Designing a minibinder against an AMP-binding protein from Colwellia sp.

The target was an AMP-binding protein from Colwellia sp., possibly a single domain of it.

Target sequence: MASESKKSISENQFFRTGDVGIKLVDGCIKIVDRLKDMIIVSGFNVYPNEIEEVLTNHPNVIEAAVIGETDDKTGERVCAYITVKGAESDVNIMSYCREHLTAYKVPKRVVFVKELPKSTVGKILRRELRAQVDN

Starting binder sequence: GMSLLEKLRKYAEKQRADFTEKELEQLKEAAEAYLRGDEEDFRKKLEKLAKSHLKRQSKKYGLPITKENAKDIFQAAVENLKKFIEDFFKAQ

Predicted structure:
């Protein structure tokens, strides 16, 4: 626990049990996501839960998990794995995201899945999802 | 009421963008060039900011920047900053 905390501490970011916090201009700390899940697109930080929140606001999206994947033009790119209520297209999902997100945060790839891996308390497990898609 | 710098700071916070105060000042300088219509200075300011931001983020997070992809990643960062400023003014 303590060694992980020391390893995770960065110059202007704070970690608690693997969480990433940023210091706001008023001095407050905001917890934004987990450091290991952060995606960096052309040097810009993208936090999966921000994208997931936008996706789950879409009327046909049930659940969303966002992970990064390697991209030779931007370092990493955003990839979304989603479950939906009915018929949906990746073009429509991306268009919805463009209405709510700055361009570099919009998923470059949308994958429709029947279910997402979850913990015993119902939390979506990005680590497990990444392991499944790497196979 | 609010200054351009304060508006940019609030917008960067909303976007969860990781800019230092120095980088926010550089962003302000680019935004000012944009408002003047000074396309050459706007591009210069964007490139300066992209270079310093990528250097800092690479040092901080160990970005996979290689000799082969450095130009592409740099150009993508410049384009992201351009769109960031354009979207900022669109939201005003």
């Amino acid at each position: 626990m303590a060694s992980e905390s020391k390893k995770s501490i960065s110059e202007n970011q704070f970690f608690r049990t693997g969480d990433v916090g940023i210091k706001l201009v008023d001095g407050c700390i905001k917890i934004v996501d987990r450091l290991k899940d952060m995606i960096i697109v052309s040097g810009f930080n993208v936090y999966p839960n921000e994208i997931e929140e936008v996706l789950t606001n879409h009327p046909n999206v049930i659940e969303a998990a966002v992970i990064g994947e390697t991209d030779d033009k931007t370092g990493e790119r955003v990839c979304a794995y989603i479950t939906v209520k009915g018929a949906e297209s990746d073009v429509n999902i991306m268009s919805y995201c463009r209405e709510h997100l700055t361009a570099y945060k919009v998923p470059k790839r949308v994958v429709f899945v029947k279910e997402l891996p979850k913990s015993t308390v119902g939390k979506i497990l990005r680590r497990e999802l990444r392991a499944q898609v790497d196979n | 009421g609010m200054s351009l710098l304060e508006k940019l700071r609030k917008y960067a916070e909303k976007q969860r963008a990781d800019f230092t105060e120095k980088e926010l000042e550089q962003l302000k300088e680019a935004a000012e060039a944009y408002l003047r219509g000074d396309e050459e200075d706007f591009r210069k300011k964007l490139e300066k900011l992209a270079k310093s931001h990528l250097k800092r983020q690479s040092k901080k997070y160990g970005l996979p920047i290689t000799k082969e992809n450095a130009k592409d990643i740099f150009q993508a960062a410049v384009e992201n900053l351009k769109k960031f400023i354009e979207d900022f003014f669109k939201a005003q």

All structures and binding outcomes here came from computation, and none from experiment.

Trial 1 substituted E to R at position 13, in the binder's helix 1, and was predicted to be neutral. E13 had grazed the target's V25, and R13 grazed the target's N12 instead. Reversing the charge probably mattered little because neither side chain was closely engaged. The starting design remained the running best.

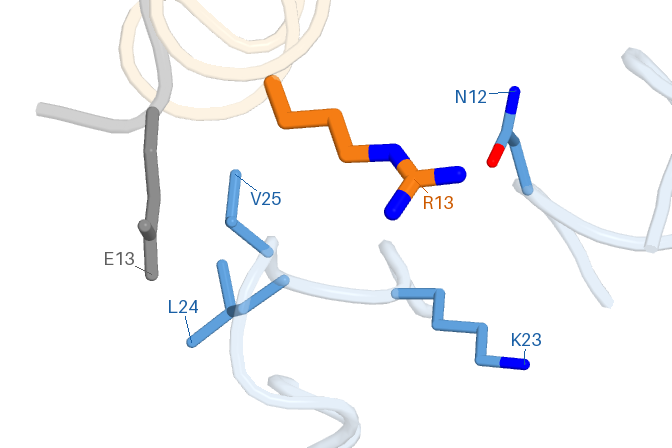
E to R at position 13 near the target's N12, K23, L24 and V25, with the old side chain gray, the new one orange and target residues blue. The close-ups each come from a single predicted structure, whose polar contacts are dashed; only those that persist from model to model count as bonds in the text.

In trial 2, Q to S at position 15 (helix 1) and L to Q at position 81 (helix 4) lowered predicted affinity. Q15 had hydrogen-bonded to the target's T102 and K105, whereas the shorter serine kept only a backbone bond to K105. Q81 lay against the target's F44 as leucine had, but put a polar amide beside that ring. The binder's H53 also lost its hydrogen bond to the backbone of the target's G43. Either substitution could have been responsible, and neither was kept.

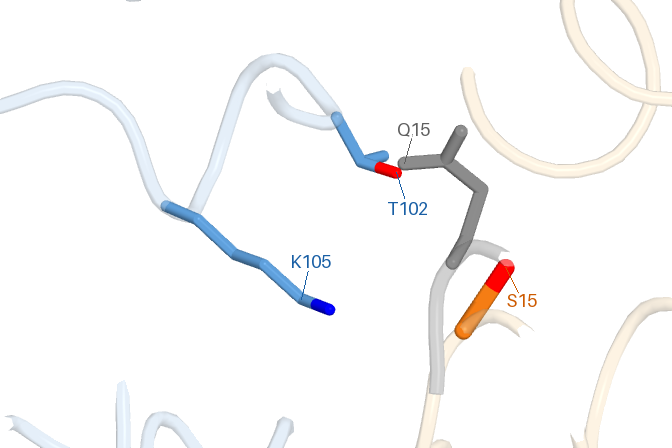
Q to S at position 15, with the target's T102 and K105.

Trial 3 combined N to H at position 69 with D to Y at position 72, both in helix 4, and predicted affinity fell sharply. The binder's N69 had been at the edge of the target's D72, and the binder's own D72 had rested against the target's K73. The variant could not be placed reliably, so its contacts were unknown. Losing a negative charge near lysine or crowding this target loop with rings were both possible causes.

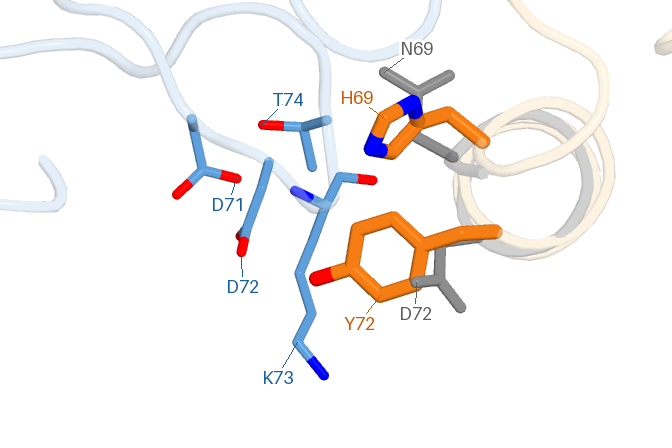
N to H at position 69 and D to Y at position 72, laid onto the earlier design's pose beside the target's D71, D72, K73 and T74.

Trial 4, Q to S at position 57 (helix 3) with A to Y at position 77 (helix 4), was predicted to be strongly deleterious. Q57 had hydrogen-bonded to the target's N45 and G43 backbone, while A77 had lightly touched the target's S42 and F44. No dependable complex emerged. Serine may have been too short to make those bonds, or tyrosine too bulky for the space.

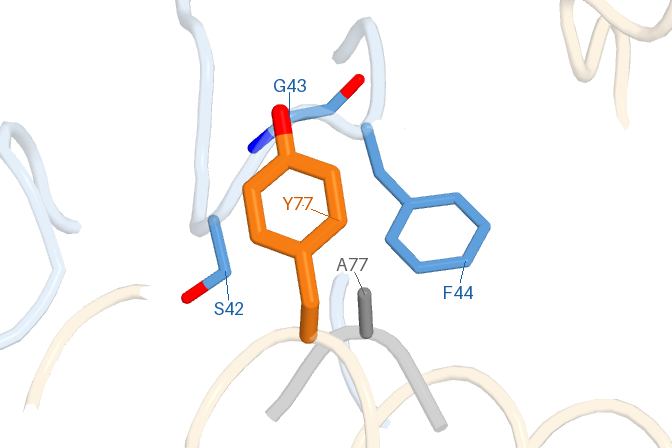
A to Y at position 77, with the target's S42, G43 and F44.

With R to H at position 16, in the loop after helix 1, trial 5 left predicted affinity about the same. R16 had lain against the target's V32, Y47 and E50, close to the like charge of K30. Histidine kept Y47, met I22, and hydrogen-bonded to E50 and, through backbone, to the target's Q13. One set of contacts apparently compensated for the other, and arginine stayed.

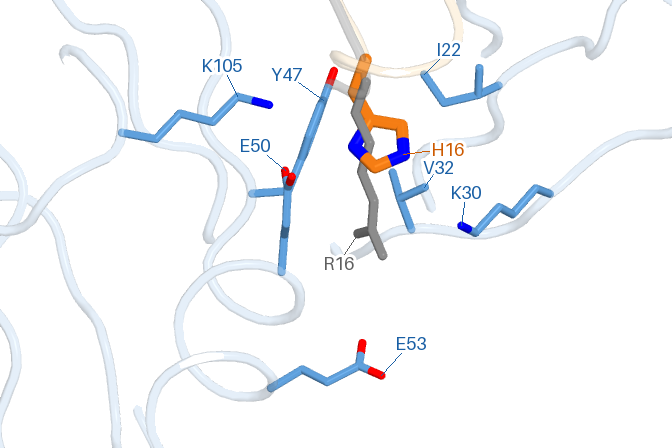
R to H at position 16, among the target's I22, K30, V32, Y47, E50, E53 and K105.

Trial 6 changed L to R at position 54, in helix 3, and predicted affinity decreased greatly. Leucine had only brushed the target's S42 and G43, yet the arginine variant had no reliable binding position. A long, charged side chain may have fitted poorly against this target loop or disturbed the binder's own packing. Leucine was retained.

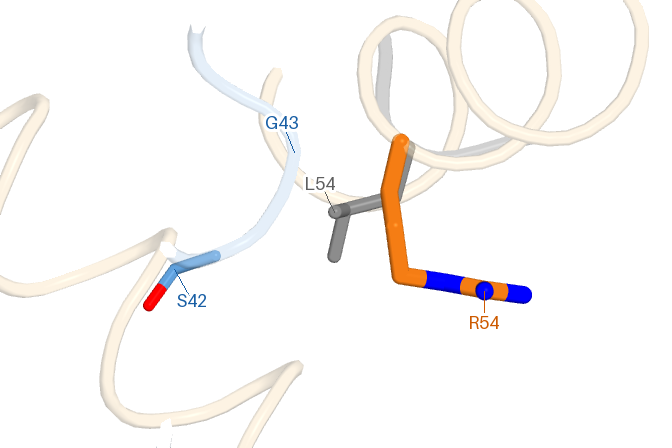
L to R at position 54, with the target's S42 and G43.

In trial 7, A to Q at position 77 made little difference to predicted affinity. Glutamine reached further than alanine, settling against the target's S42, G43 and F44 and hydrogen-bonding to the G43 backbone. The binder's A17, I73 and K83 gained contacts too. However, the binder's H53 lost its bond to G43 and Q57 lost its packing there, so the gains may have been largely an exchange. The running best was unchanged.

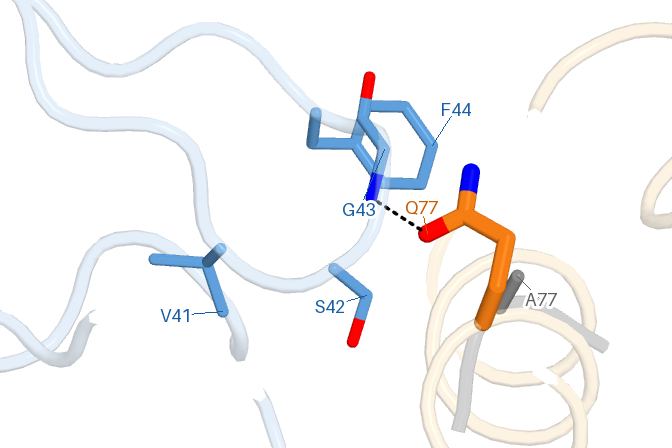
A to Q at position 77, with the target's V41, S42, G43 and F44.

Trial 8 paired K to I at position 14 (helix 1) with Q to N at position 57, and predicted affinity was lower. Position 14 had no lasting target contact in either form. Asparagine, one carbon shorter than glutamine, kept the hydrogen bond to the target's G43 backbone but lost the packing there and the bond to N45. Shorter reach was a plausible cause, although the pair was not separated. New contacts from the binder's D18 and Y61 did not make up the difference.

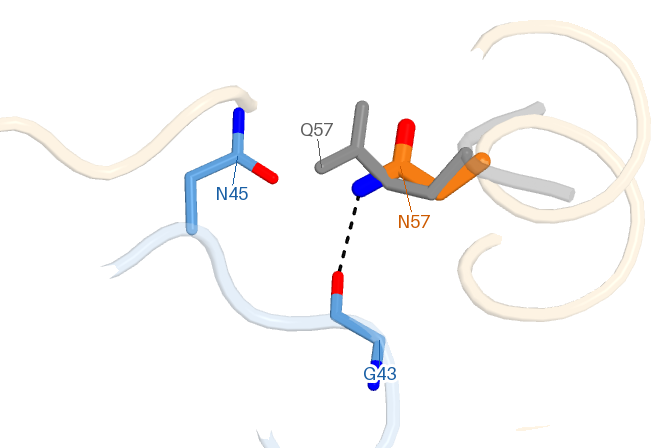
Q to N at position 57, with the target's G43 and N45.

Trial 9 made K to L at position 10 (helix 1) and L to A at position 81, and predicted affinity rose. Neither residue at position 10 touched the target consistently, and alanine only skimmed the target's F44 where leucine had leaned on it. Elsewhere in helix 4, I73 met the target's S42, N80 hydrogen-bonded to the V41 backbone, and K83 reached A103. The smaller side chain may have let the helix sit closer, though neither substitution was tested alone. Both entered the new running best.

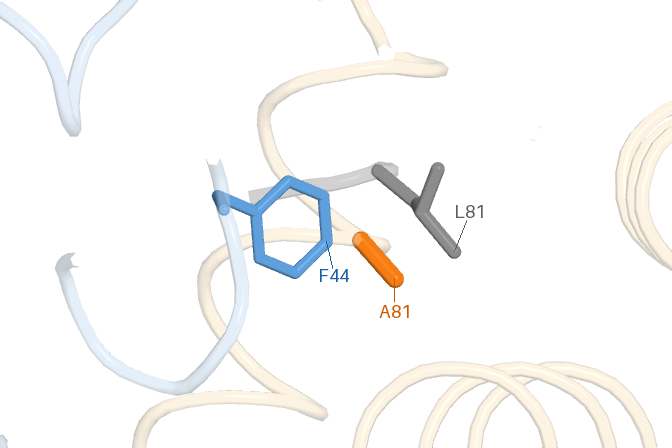
L to A at position 81, with the target's F44.

In trial 10, Q to M at position 15 and A to Q at position 81 brought a large fall in predicted affinity. Methionine lay against the target's T102 and kept the backbone bond to K105, but lost the side-chain bond. Q81 restored fuller contact with the target's F44. Despite some new contacts, the binder lost those from H53 to G43, I73 to S42 and N80 to V41. Renewed bulk at position 81 might have displaced helix 4, but methionine could also have contributed. Both were dropped.

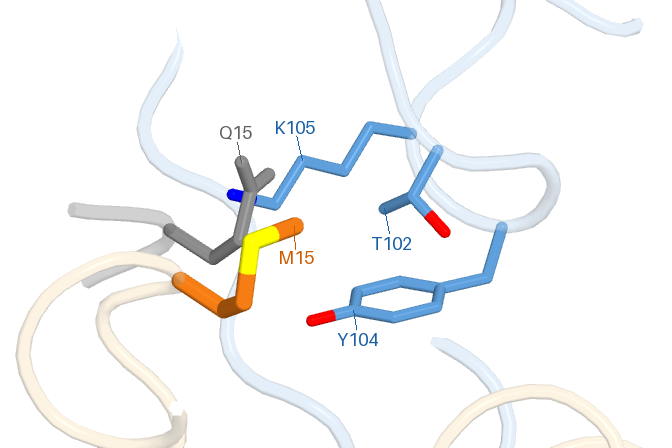
Q to M at position 15, with the target's T102, Y104 and K105.

Trial 11 introduced E to A at position 13 and K to M at position 60 (helix 3), and predicted affinity decreased. E13 had been marginally in touch with the target's N12, as A13 was with N12 and I22. Position 60 stayed clear of the target. The contacts did not explain the decline.

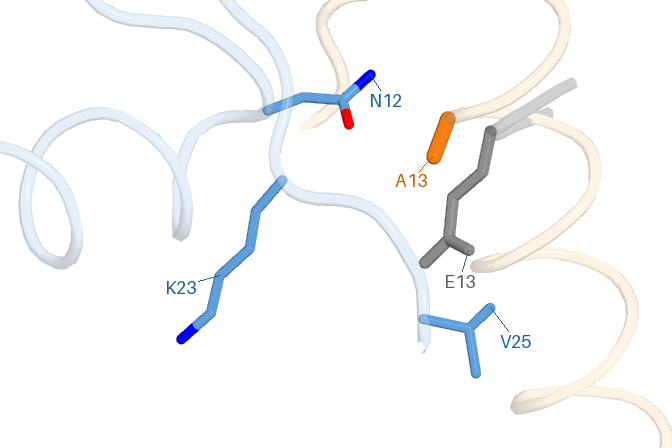
E to A at position 13, with the target's N12, K23 and V25.

Trial 12, E to D at position 13, was predicted to be neutral. The shorter acid gave up the faint contact with the target's N12, and the binder's R16 no longer rested against the target's E50. Neither contact appeared essential, and the design from trial 9 remained the running best.

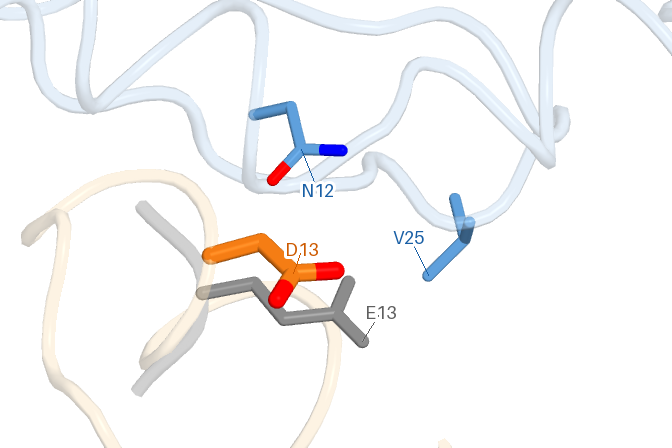
E to D at position 13, with the target's N12 and V25.

With A to G at position 76, in helix 4, trial 13 gave higher predicted affinity. Alanine had brushed the target's S42, K73 and T74, and glycine brushed only S42. Further away, the binder's E13 gained contact with the target's L24 and a hydrogen bond to the V25 backbone, and R16 bonded to the target's N49. Q57 and I73 lost their packing with the target's G43 and S42, respectively. Glycine usually destabilizes helices, but removing a methyl group here may have allowed the whole binder to seat better. This became the running best.

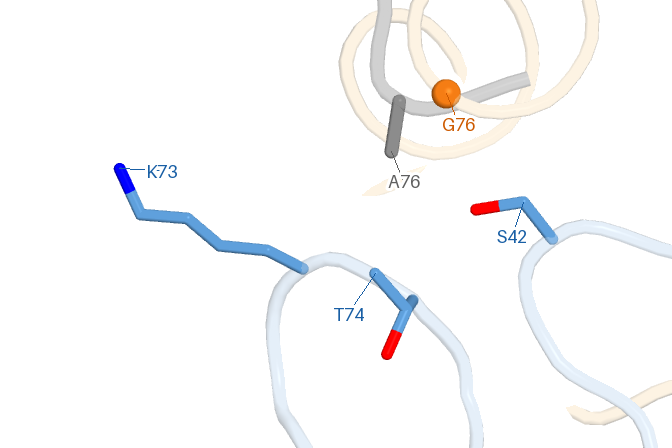
A to G at position 76, with the target's S42, K73 and T74.

Trial 14 combined Q to N at position 15 with H to R at position 53 (helix 3), and predicted affinity held steady. Asparagine kept only the backbone bond to the target's K105. Arginine preserved histidine's hydrogen bond to the target's G43 backbone but not its contact with F44. The binder shifted, with D18 gaining a bond to the target's Y47 and E13 leaving L24 and V25. The rearrangement may have offset the losses, and neither substitution was carried forward.

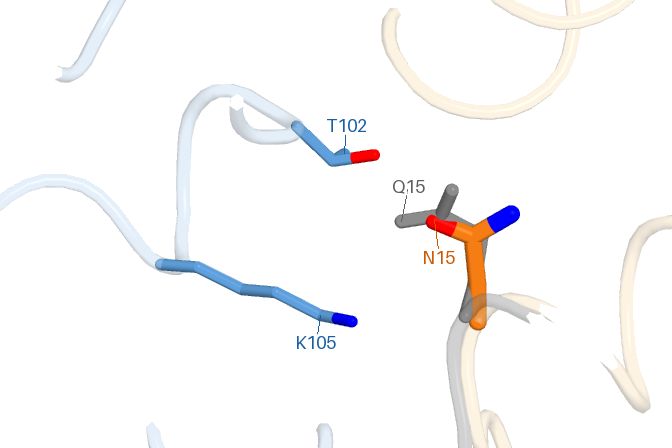
Q to N at position 15, with the target's T102 and K105.

In trial 15, E to D at position 13 and F to W at position 84 (helix 4) were together predicted to be neutral. Aspartate reproduced glutamate's contacts with the target's L24 and V25, including the hydrogen bond. F84 had grazed the target's T102 and Y104, and the larger tryptophan grazed only Y104. The binder's Q15 lost its side-chain bond to K105, again with no clear net cost. The running best stood.

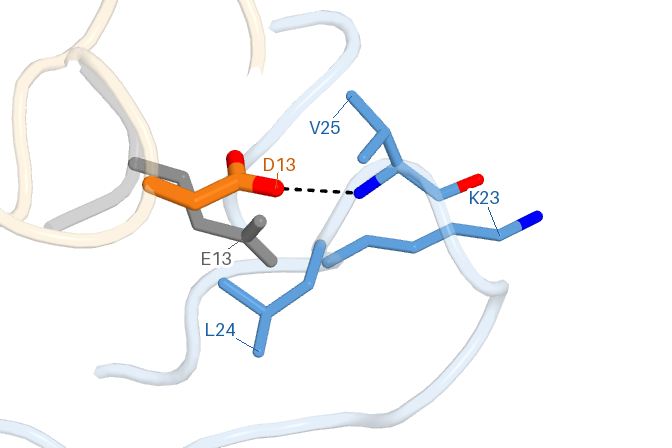
E to D at position 13, with the target's K23, L24 and V25.

Trial 16 made E to R at position 13 and F to I at position 84, and predicted affinity increased. Arginine gave up the contacts with the target's L24 and V25, only skimming I22 and K23. Isoleucine nestled against the target's F44 and Y104, engaging them more closely than phenylalanine had, and the binder's I73 regained S42. A compact, branched side chain probably suited those aromatic rings. Arginine alone had been neutral in trial 1, which pointed toward isoleucine, although that was in an earlier design. Both joined the running best.

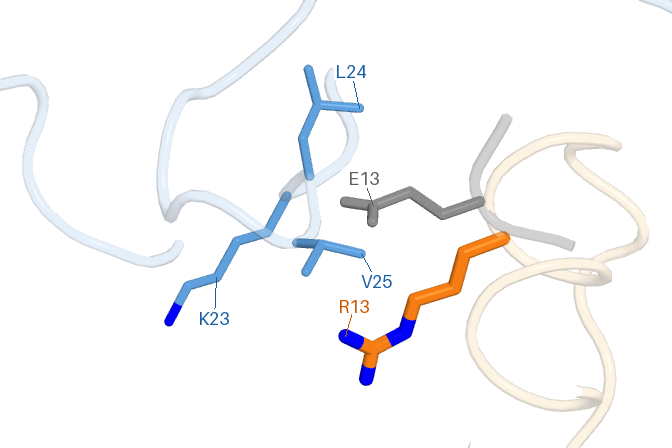
E to R at position 13, with the target's K23, L24 and V25.

Trial 17 changed A to L at position 77 and N to I at position 80, both in helix 4, and predicted affinity was much lower. L77 pressed against the target's F44. I80 kept asparagine's contacts with F44 and Y104 but lost the hydrogen bond to the V41 backbone. The binder also lost contacts from Q15 to K105, K83 to A103 and I84 to Y104. Since glutamine had been tolerated at position 77, size alone was an unlikely explanation. Leucine's branching or the missing amide at position 80 may have been at fault.

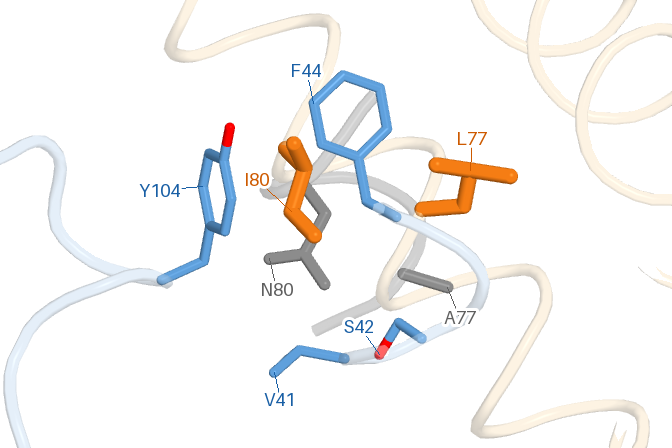
A to L at position 77 and N to I at position 80, with the target's V41, S42, F44 and Y104.

In trial 18, R to K at position 16 left predicted affinity essentially unchanged. Arginine had formed a salt bridge with the target's E50 and lain against I22, V32 and Y47, near the positive K30. Lysine kept only Y47, and the binder shifted. Relief from repulsion by K30 may have balanced the losses. Arginine was kept.

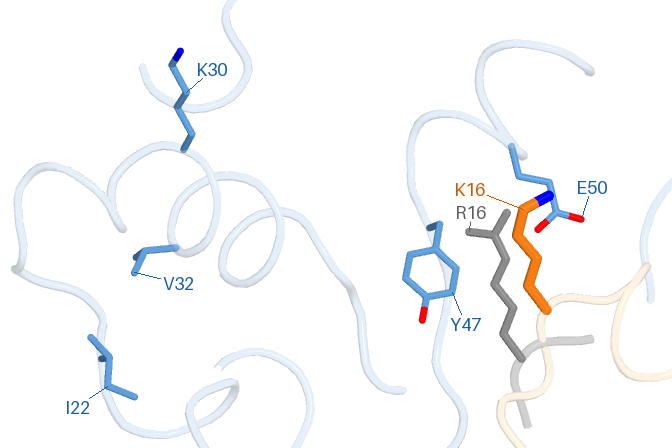
R to K at position 16, among the target's I22, K30, V32, Y47 and E50.

The best design overall came from trial 16, with a confidently modelled interface and much higher predicted affinity than the start. It carried K to L at position 10, E to R at position 13, A to G at position 76, L to A at position 81 and F to I at position 84.

Final binder sequence: GMSLLEKLRLYARKQRADFTEKELEQLKEAAEAYLRGDEEDFRKKLEKLAKSHLKRQSKKYGLPITKENAKDIFQGAVENAKKIIEDFFKAQ

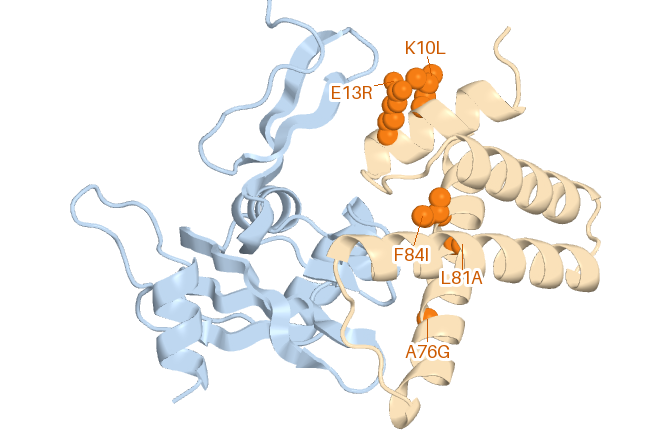
The final complex, with the target pale blue, the binder pale orange and the side chains that differ from the start as orange spheres.

The predictions favored a close fit around the target's V41 to N45 and neighboring Y104. In the binder, F19, H53, N80 and I84 surrounded the target's F44, while H53, Q57 and N80 supplied polar groups for the G43 and V41 backbone. Glutamine's reach to N45 appeared useful at position 57. Helix 4 did best with small residues at positions 76 and 81 and a compact hydrophobic one at 84, though only the glycine was tested alone. Around this center, the binder's Y61 and L63 covered the target's I40, D72 and I73 met its K73 and T74, and position 15 held K105 through a backbone bond. Position 16 accepted arginine, histidine or lysine, and position 13 either charge.

The predictions disfavored arginine at position 54 most clearly. Other warnings came only from paired substitutions: rings at 69 and 72, shorter side chains at 57, glutamine at 81, tyrosine or leucine at 77, and isoleucine in place of the hydrogen-bonding asparagine at 80.